# Mutating a minibinder against R-spondin-2

The target was R-spondin-2: MQWIIFMLLLFISSMEMLPQNRWKKQASAGLLENCTGCVLCSEDNGCITCHHRLFLLIWRDGIRQYGMCVHTCPPGYFGVRGLEVNRCTKCRSPSCESCFSRDFCMKCKDKFYLYKGQCFRQCPAGTAAQPGTRECQETCEPGPWSEWSACTHESRTCGCRWGVETRVREVPEAAREEGTACPALLETRRCRMKKHCPGEKTEPKNKGKKRQKKPKTERHTGT

The starting design was a 64-residue minibinder: QLHLSSSSGESEERRYKRRLLKEVQEFLRPLEERYRNNGGNDEEDKERIEELRESIKELKQELQ

This is the structural model for those sequences.
């Protein structure tokens, strides 16, 4: 009887003490780690004021508020530098994983697409996601082609059989930004030119060129 | 592997930061315009503008 009770007490005490001790050590180490880099630290609330080069990260656990000092704010937060206190502040959009400022996102969470600091479930009109990324880019819709230029060869519009002509088209100013893939804005093709320039005197090059010997296909030449 | 990616991406990192700088400046411009058009009376807009300006200042220093 007494041995069984004693063994049960030892067993219960051993099991409860082992988990509780490990838990207490982890909690105590976490509270001590919460004061790393801290100028004013509280046993109940962690860090209140960080060293001027660090950021104060505040979180809630139940009714208590805790602070710690970090070199880099965690995902979902960005660092705000103040006159006396730097702190981590939440990105405003819940769809944002990493932001440059409260209202400007740099990376969206899964299933959202990034466009100019905002997160969307689908790329906005006039944009499309690049392959392999969730970042939207303006689609380049060029305007109509200009008329074809004059057909020229070495700056002349005549004197050769073939020349080239070109045409151009414009894109909206918004699509001209760096990183925008646009279709070709200039097109060149071969074209037929006038062989003879208007008003140019032809030398009598044809004067001596007769087909002097038409084939005498028949011996009936009346000689 | 992560170290190699960080090293090989330094020039790419500067290009990214320059693009980011352009985009946040374009985001800031209409906020400043709205704030001026409202006669400077919107305290929330004032705070947002000041936060953006400070972050932009830091980004510019990193690009130097």
């Amino acid at each position: 009887m007494q041995w069984i009770i004693f063994m049960l007490l030892l067993f219960i005490s051993s099991m409860e003490m082992l988990p509780q001790n490990r838990w207490k050590k982890q909690a105590s180490a976490g509270l001590l780690e919460n004061c790393t880099g801290c100028v004013l630290c509280s046993e109940d609330n962690g860090c209140i004021t960080c060293h001027h080069r660090l950021f104060l990260l505040i979180w809630r656990d139940g009714i208590r508020q805790y602070g710690m000092c970090v070199h880099t704010c965690p995902p979902g937060y960005f660092g705000v530098r103040g006159l006396e206190v730097n702190r981590c502040t939440k990105c405003r959009s819940p769809s944002c994983e990493s932001c440059f400022s409260r209202d400007f996102c740099m990376k969206c969470k899964d299933k959202f697409y990034l466009y100019k600091g905002q997160c969307f479930r689908q790329c906005p009109a006039g944009t499309a996601a690049q392959p392999g990324t969730r970042e939207c880019q303006e689609t380049c819709e060029p305007g109509p082609w200009s008329e074809w230029s004059a057909c020229t060869h070495e700056s002349r519009t005549c004197g050769c059989r073939w020349g080239v002509e070109t045409r151009v088209r414009e894109v909206p100013e918004a699509a001209r930004e760096e990183g925008t893939a646009c279709p070709a804005l200039l097109e060149t093709r071969r074209c037929r030119m006038k062989k003879h320039c208007p008003g140019e005197k032809t030398e009598p090059k044809n004067k001596g060129k007769k087909r002097q010997k038409k084939p005498k296909t028949e011996r009936h030449t009346g000689t | 592997q992560l170290h190699l990616s960080s090293s090989s991406g330094e020039s790419e990192e500067r290009r990214y930061k320059r693009r980011l700088l352009k985009e946040v400046q374009e985001f800031l411009r209409p906020l400043e315009e709205r704030y001026r058009n409202n006669g400077g009376n919107d305290e929330e807009d004032k705070e947002r503008i000041e936060e953006l300006r400070e972050s932009i200042k830091e980004l510019k220093q990193e690009l130097q």

All structures and binding outcomes here are computer predictions, not measurements.

## Trial 1: Glu26Arg and Arg48Leu

Modeling the binder mutations Glu26Arg and Arg48Leu suggested much poorer binding than the starting design. Glu26, on the binder's second helix, had formed a salt bridge with target Lys116, and Arg48, on the third helix, had formed one with target Asp103. Each also sat near a like charge on the target, Glu177 and Arg92 respectively. The variant had no reliable pose, but losing the bridges may have cost more than easing the repulsion gained.

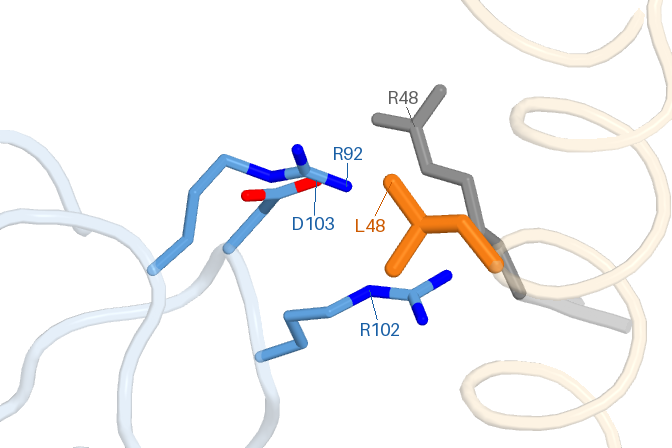
Arg48Leu near target Arg92, Arg102 and Asp103, with the old side chain in gray, the new one in orange and target residues in blue. Throughout, dashed lines are the polar contacts of just the one model drawn; the text goes by what most predictions agree on, which may be fewer bonds.

## Trial 2: Glu51Gln and Ser55Arg

My reading of the prediction was that Glu51Gln with Ser55Arg greatly weakened binding. On the binder's third helix, Glu51 had paired with target Arg102, while Ser55 had rested against target Phe100. The model could not place the variant with confidence. Glutamine lacks glutamate's negative charge, and a long, charged arginine may have fitted badly beside the aromatic ring.

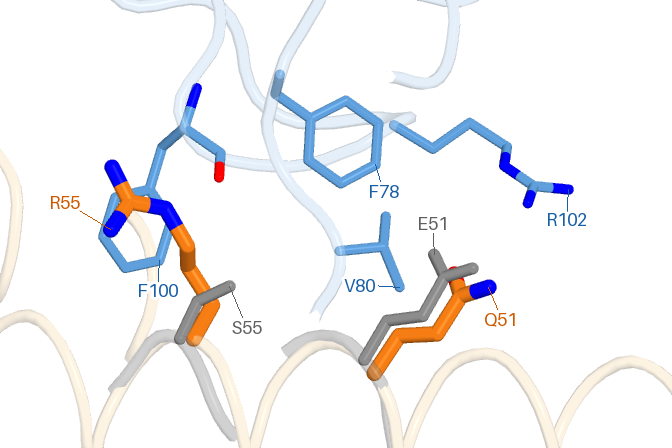
Ser55Arg and Glu51Gln laid onto the earlier pose, with target Phe78, Val80, Phe100 and Arg102.

## Trial 3: Leu20Trp and Arg48Ile

With Leu20Trp and Arg48Ile, predicted binding was far looser than for the best design so far, still the starting sequence. Leu20, on the binder's second helix, had nestled into a hydrophobic patch of target Phe100, Phe104 and Met106. Tryptophan may have been too bulky there, and isoleucine could not replace the salt bridge from Arg48 to target Asp103. No dependable pose emerged to check either idea.

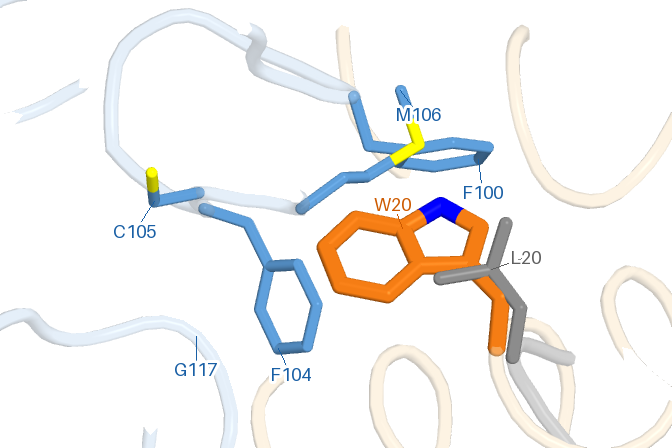
Leu20Trp laid onto the earlier pose, with target Phe100, Phe104, Cys105, Met106 and Gly117.

## Trial 4: Phe27Met and Glu51Gly

The model suggested that Phe27Met and Glu51Gly loosened binding sharply. The binder's Phe27, on the second helix, had lain against target Asp103 and Phe104. Methionine traded that flat ring for a flexible chain, while glycine removed the acid facing target Arg102 and may have destabilized the third helix. The new contacts remained uncertain.

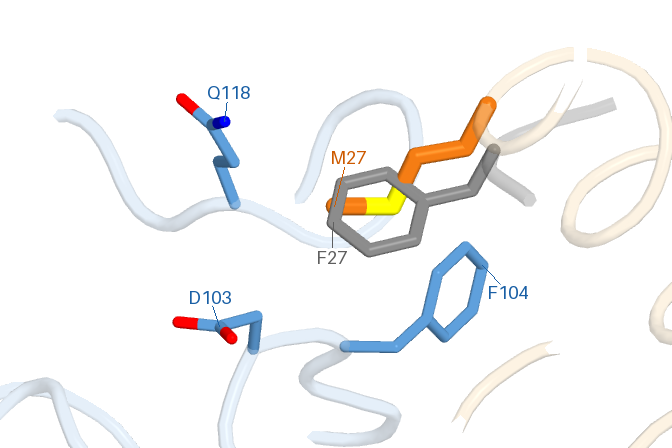
Phe27Met with target Asp103, Phe104 and Gln118.

## Trial 5: Arg19Glu and Arg48Glu

Arg19Glu and Arg48Glu appeared to impair predicted binding severely, leaving no trustworthy pose. Arg19, on the binder's second helix, had only grazed target Glu135, whereas Arg48 had bridged to target Asp103. Both reversals would put an acid near a target acid, so repulsion was a plausible cause, even with target Arg92 nearby as a possible partner for Glu48.

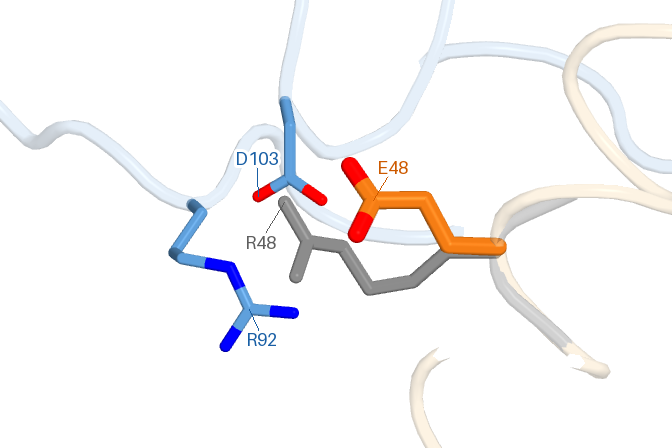
Arg48Glu laid onto the earlier pose, with target Arg92 and Asp103.

## Trial 6: Glu51Phe and Glu54Trp

Evaluating Glu51Phe with Glu54Trp pointed to much poorer predicted binding. These third-helix glutamates had faced target arginines, Glu51 pairing with Arg102 and Glu54 just brushing Arg81. Aromatic rings can stack against arginine, but the model found no convincing arrangement here. This basic stretch of the target probably suited the acids better.

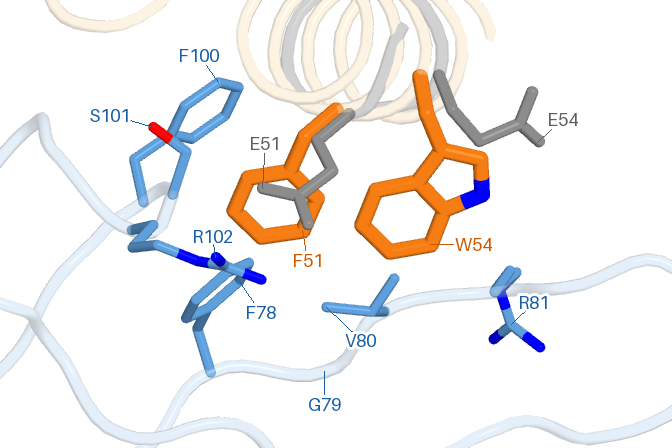
Glu51Phe and Glu54Trp laid onto the earlier pose, with target Phe78, Val80, Arg81, Phe100 and Arg102 among the residues drawn.

## Trial 7: Glu23Asp and Glu51Lys

I took from the prediction that Glu23Asp and Glu51Lys weakened binding greatly. Glu23, on the binder's second helix, had made only faint contact with target Phe104 and Lys116. In a shifted pose, Asp23 packed against the former and formed a salt bridge with the latter. Lys51, however, lost the bridge to target Arg102 and found no stable partner. Placing a positive charge there may have outweighed the new contacts.

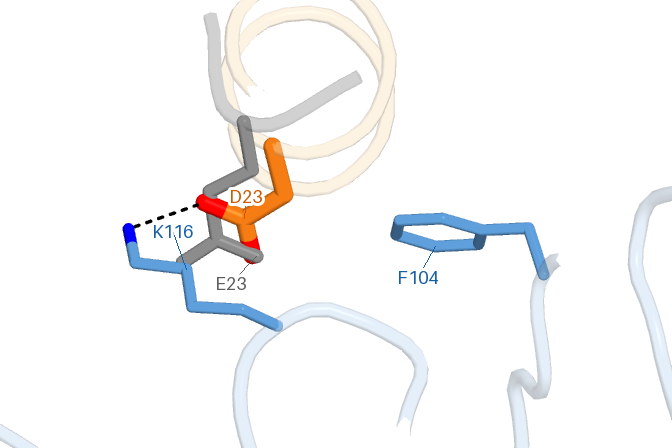
Glu23Asp with target Phe104 and Lys116, the old binder laid onto the new pose.

## Trial 8: Val24Gly and Glu54Arg

The binder carrying Val24Gly and Glu54Arg was computed to bind far more loosely. Val24, on its second helix, had sat against target Phe100 and Phe104, and glycine left no side chain to cover those rings. Arg54 would also bring a positive charge toward target Arg81. Either could have contributed, though the pose was too uncertain to tell.

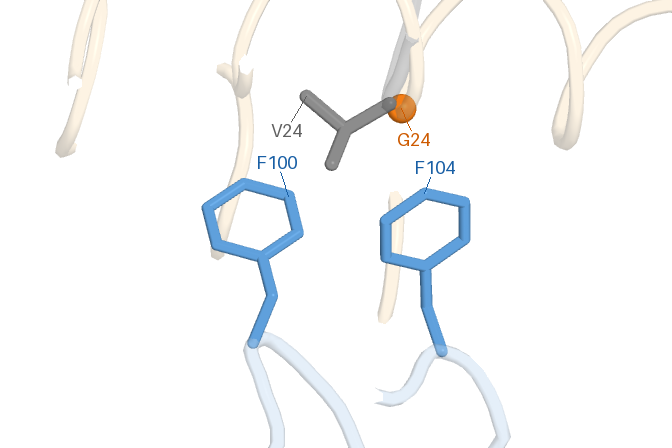
Val24Gly with target Phe100 and Phe104.

## Trial 9: Glu44Ala and Leu52Ala

Against the best design so far, Glu44Ala and Leu52Ala loosened modeled binding by a wide margin. On the binder's third helix, Glu44 had formed a salt bridge with target Arg92, and Leu52 had pressed against target Phe100 and Ser101. Alanine offers neither the charge nor the reach, which may explain why no clear pose emerged.

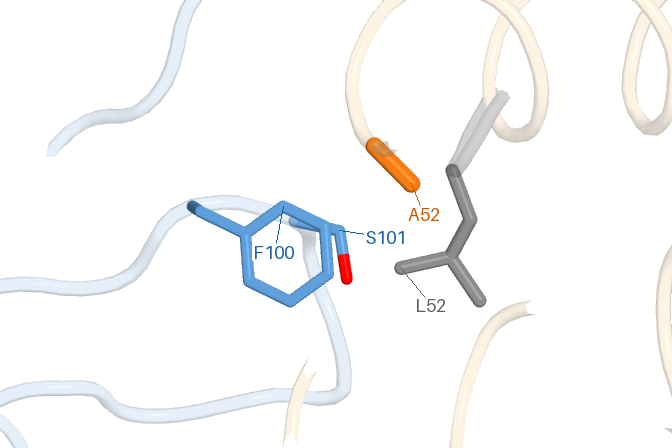
Leu52Ala with target Phe100 and Ser101.

## Trial 10: Tyr16Phe and Leu20Val

Tyr16Phe with Leu20Val appeared, in the prediction, to impair binding badly. On the binder's second helix, Phe16 settled against target Met106, which tyrosine had hardly reached. Val20 kept leucine's contacts with target Phe100 and Met106 but lost Phe104. Valine is shorter and less comfortable in a helix, which may have mattered, but these modest contact changes did not explain so large a drop.

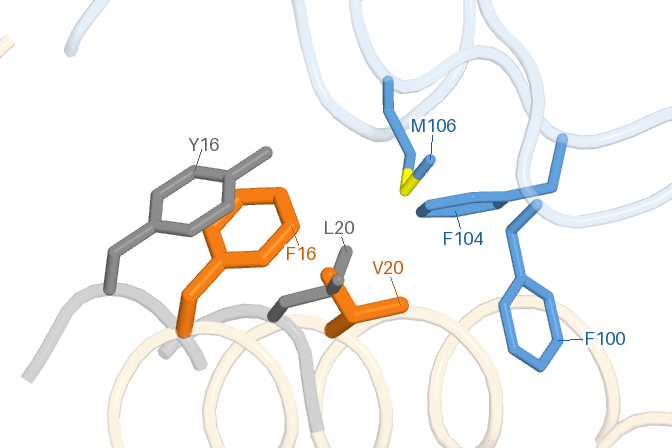
Leu20Val and Tyr16Phe with target Phe100, Phe104 and Met106.

## Trial 11: Val24Tyr and Arg48Asn

Modeling Val24Tyr and Arg48Asn suggested much poorer binding, with no settled placement of the binder. Tyrosine may have overfilled the space that valine had occupied beside target Phe100 and Phe104. Short, neutral asparagine also gave up the salt bridge to target Asp103.

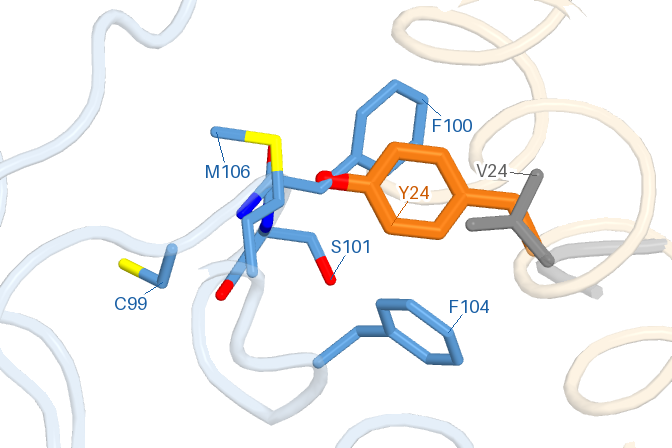
Val24Tyr laid onto the earlier pose, with target Cys99, Phe100, Ser101, Phe104 and Met106.

## Trial 12: Leu20Met and Glu44Asp

As I read the model, Leu20Met and Glu44Asp weakened predicted binding severely. Both were conservative mutations: methionine stayed hydrophobic where leucine had met target Phe100, Phe104 and Met106, and aspartate kept the charge that had attracted target Arg92. Without a reliable pose, I could only infer that shape or reach mattered as well as chemical class.

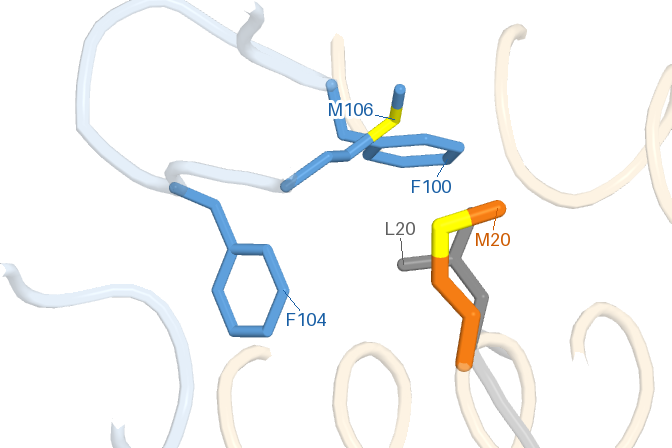
Leu20Met with target Phe100, Phe104 and Met106.

## Trial 13: Val24Ile and Glu54Asp

Val24Ile and Glu54Asp gave far looser predicted binding than the starting design, still the best so far. Isoleucine added a carbon where valine had met target Phe100 and Phe104, and aspartate shortened the acid near target Arg81. The new pose was unresolved. Alongside the glycine and tyrosine results, this hinted at a valine-sized space, although each had come with another mutation.

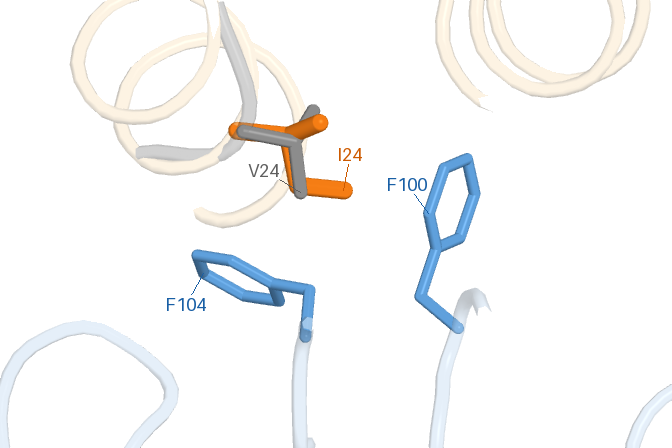
Val24Ile with target Phe100 and Phe104.

## Trial 14: His3Asn and Glu50Arg

The modeled complex suggested that His3Asn and Glu50Arg tightened binding, and both were carried forward. Binder position 3, in a loop, made no lasting target contact before or after. On the third helix, Glu50 had made none either, while the longer Arg50 lightly touched target Val80, Arg81 and Gly82. Such glancing contacts did not explain the gain, and neither mutation was tested alone.

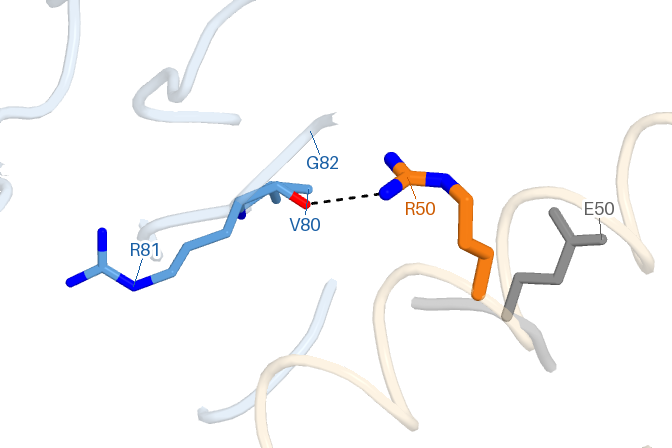
Glu50Arg with target Val80, Arg81 and Gly82.

## Trial 15: Ser5Pro and Ser55Asn

Added to the best design so far, Ser5Pro and Ser55Asn appeared to improve predicted binding, and both were kept. Position 5, in the binder's first helix, had no steady partner on the target with either residue. Asn55 retained serine's packing against target Phe100 and added hydrogen bonds to the backbone of target Gly79 and Phe100. Its compact amide can both donate and accept hydrogen bonds, and may have fitted where the arginine of trial 2 could not. A contribution from Pro5 could not be excluded.

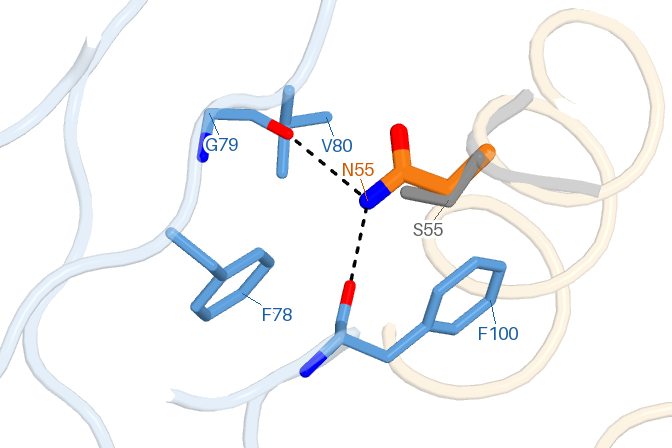
Ser55Asn with target Phe78, Gly79, Val80 and Phe100.

## The final design

The best design overall combined His3Asn, Ser5Pro, Glu50Arg and Ser55Asn. It had a confidently modeled interface and was predicted to bind far better than the start.

Its sequence was: QLNLPSSSGESEERRYKRRLLKEVQEFLRPLEERYRNNGGNDEEDKERIRELRENIKELKQELQ

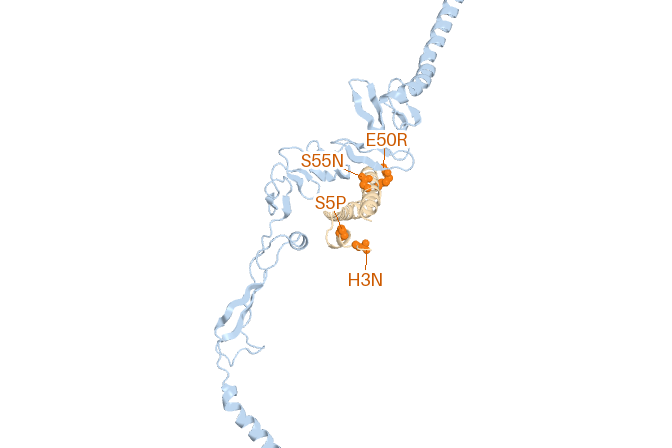
The final complex, with the target in pale blue, the binder in pale orange and side chains that differ from the start as orange spheres.

## What R-spondin-2 wants from a binder

The predictions favored closely fitted hydrophobic side chains around target Phe100 and Phe104. In the final binder, Leu20, Val24, Leu52, Ile56 and Leu59 covered the first ring, while Glu23, Val24 and Phe27 lay against the second. Leu20 also reached target Met106. Beside this patch, the favored design used a small amide, Asn55, to engage the target's backbone.

Around that core, the predictions favored complementary charges. The binder's Glu44, Glu51 and Glu58 paired with target Arg92, Arg102 and Arg81, respectively. Its Arg19, Lys22 and Arg48 paired with target Glu135, Glu177 and Asp103.

Because mutations came in pairs, lessons about single positions remain inferences. Still, the predictions argued against removing or reversing the charges of the binder's Arg48 and Glu51, and against reshaping Leu20 or Val24, even conservatively.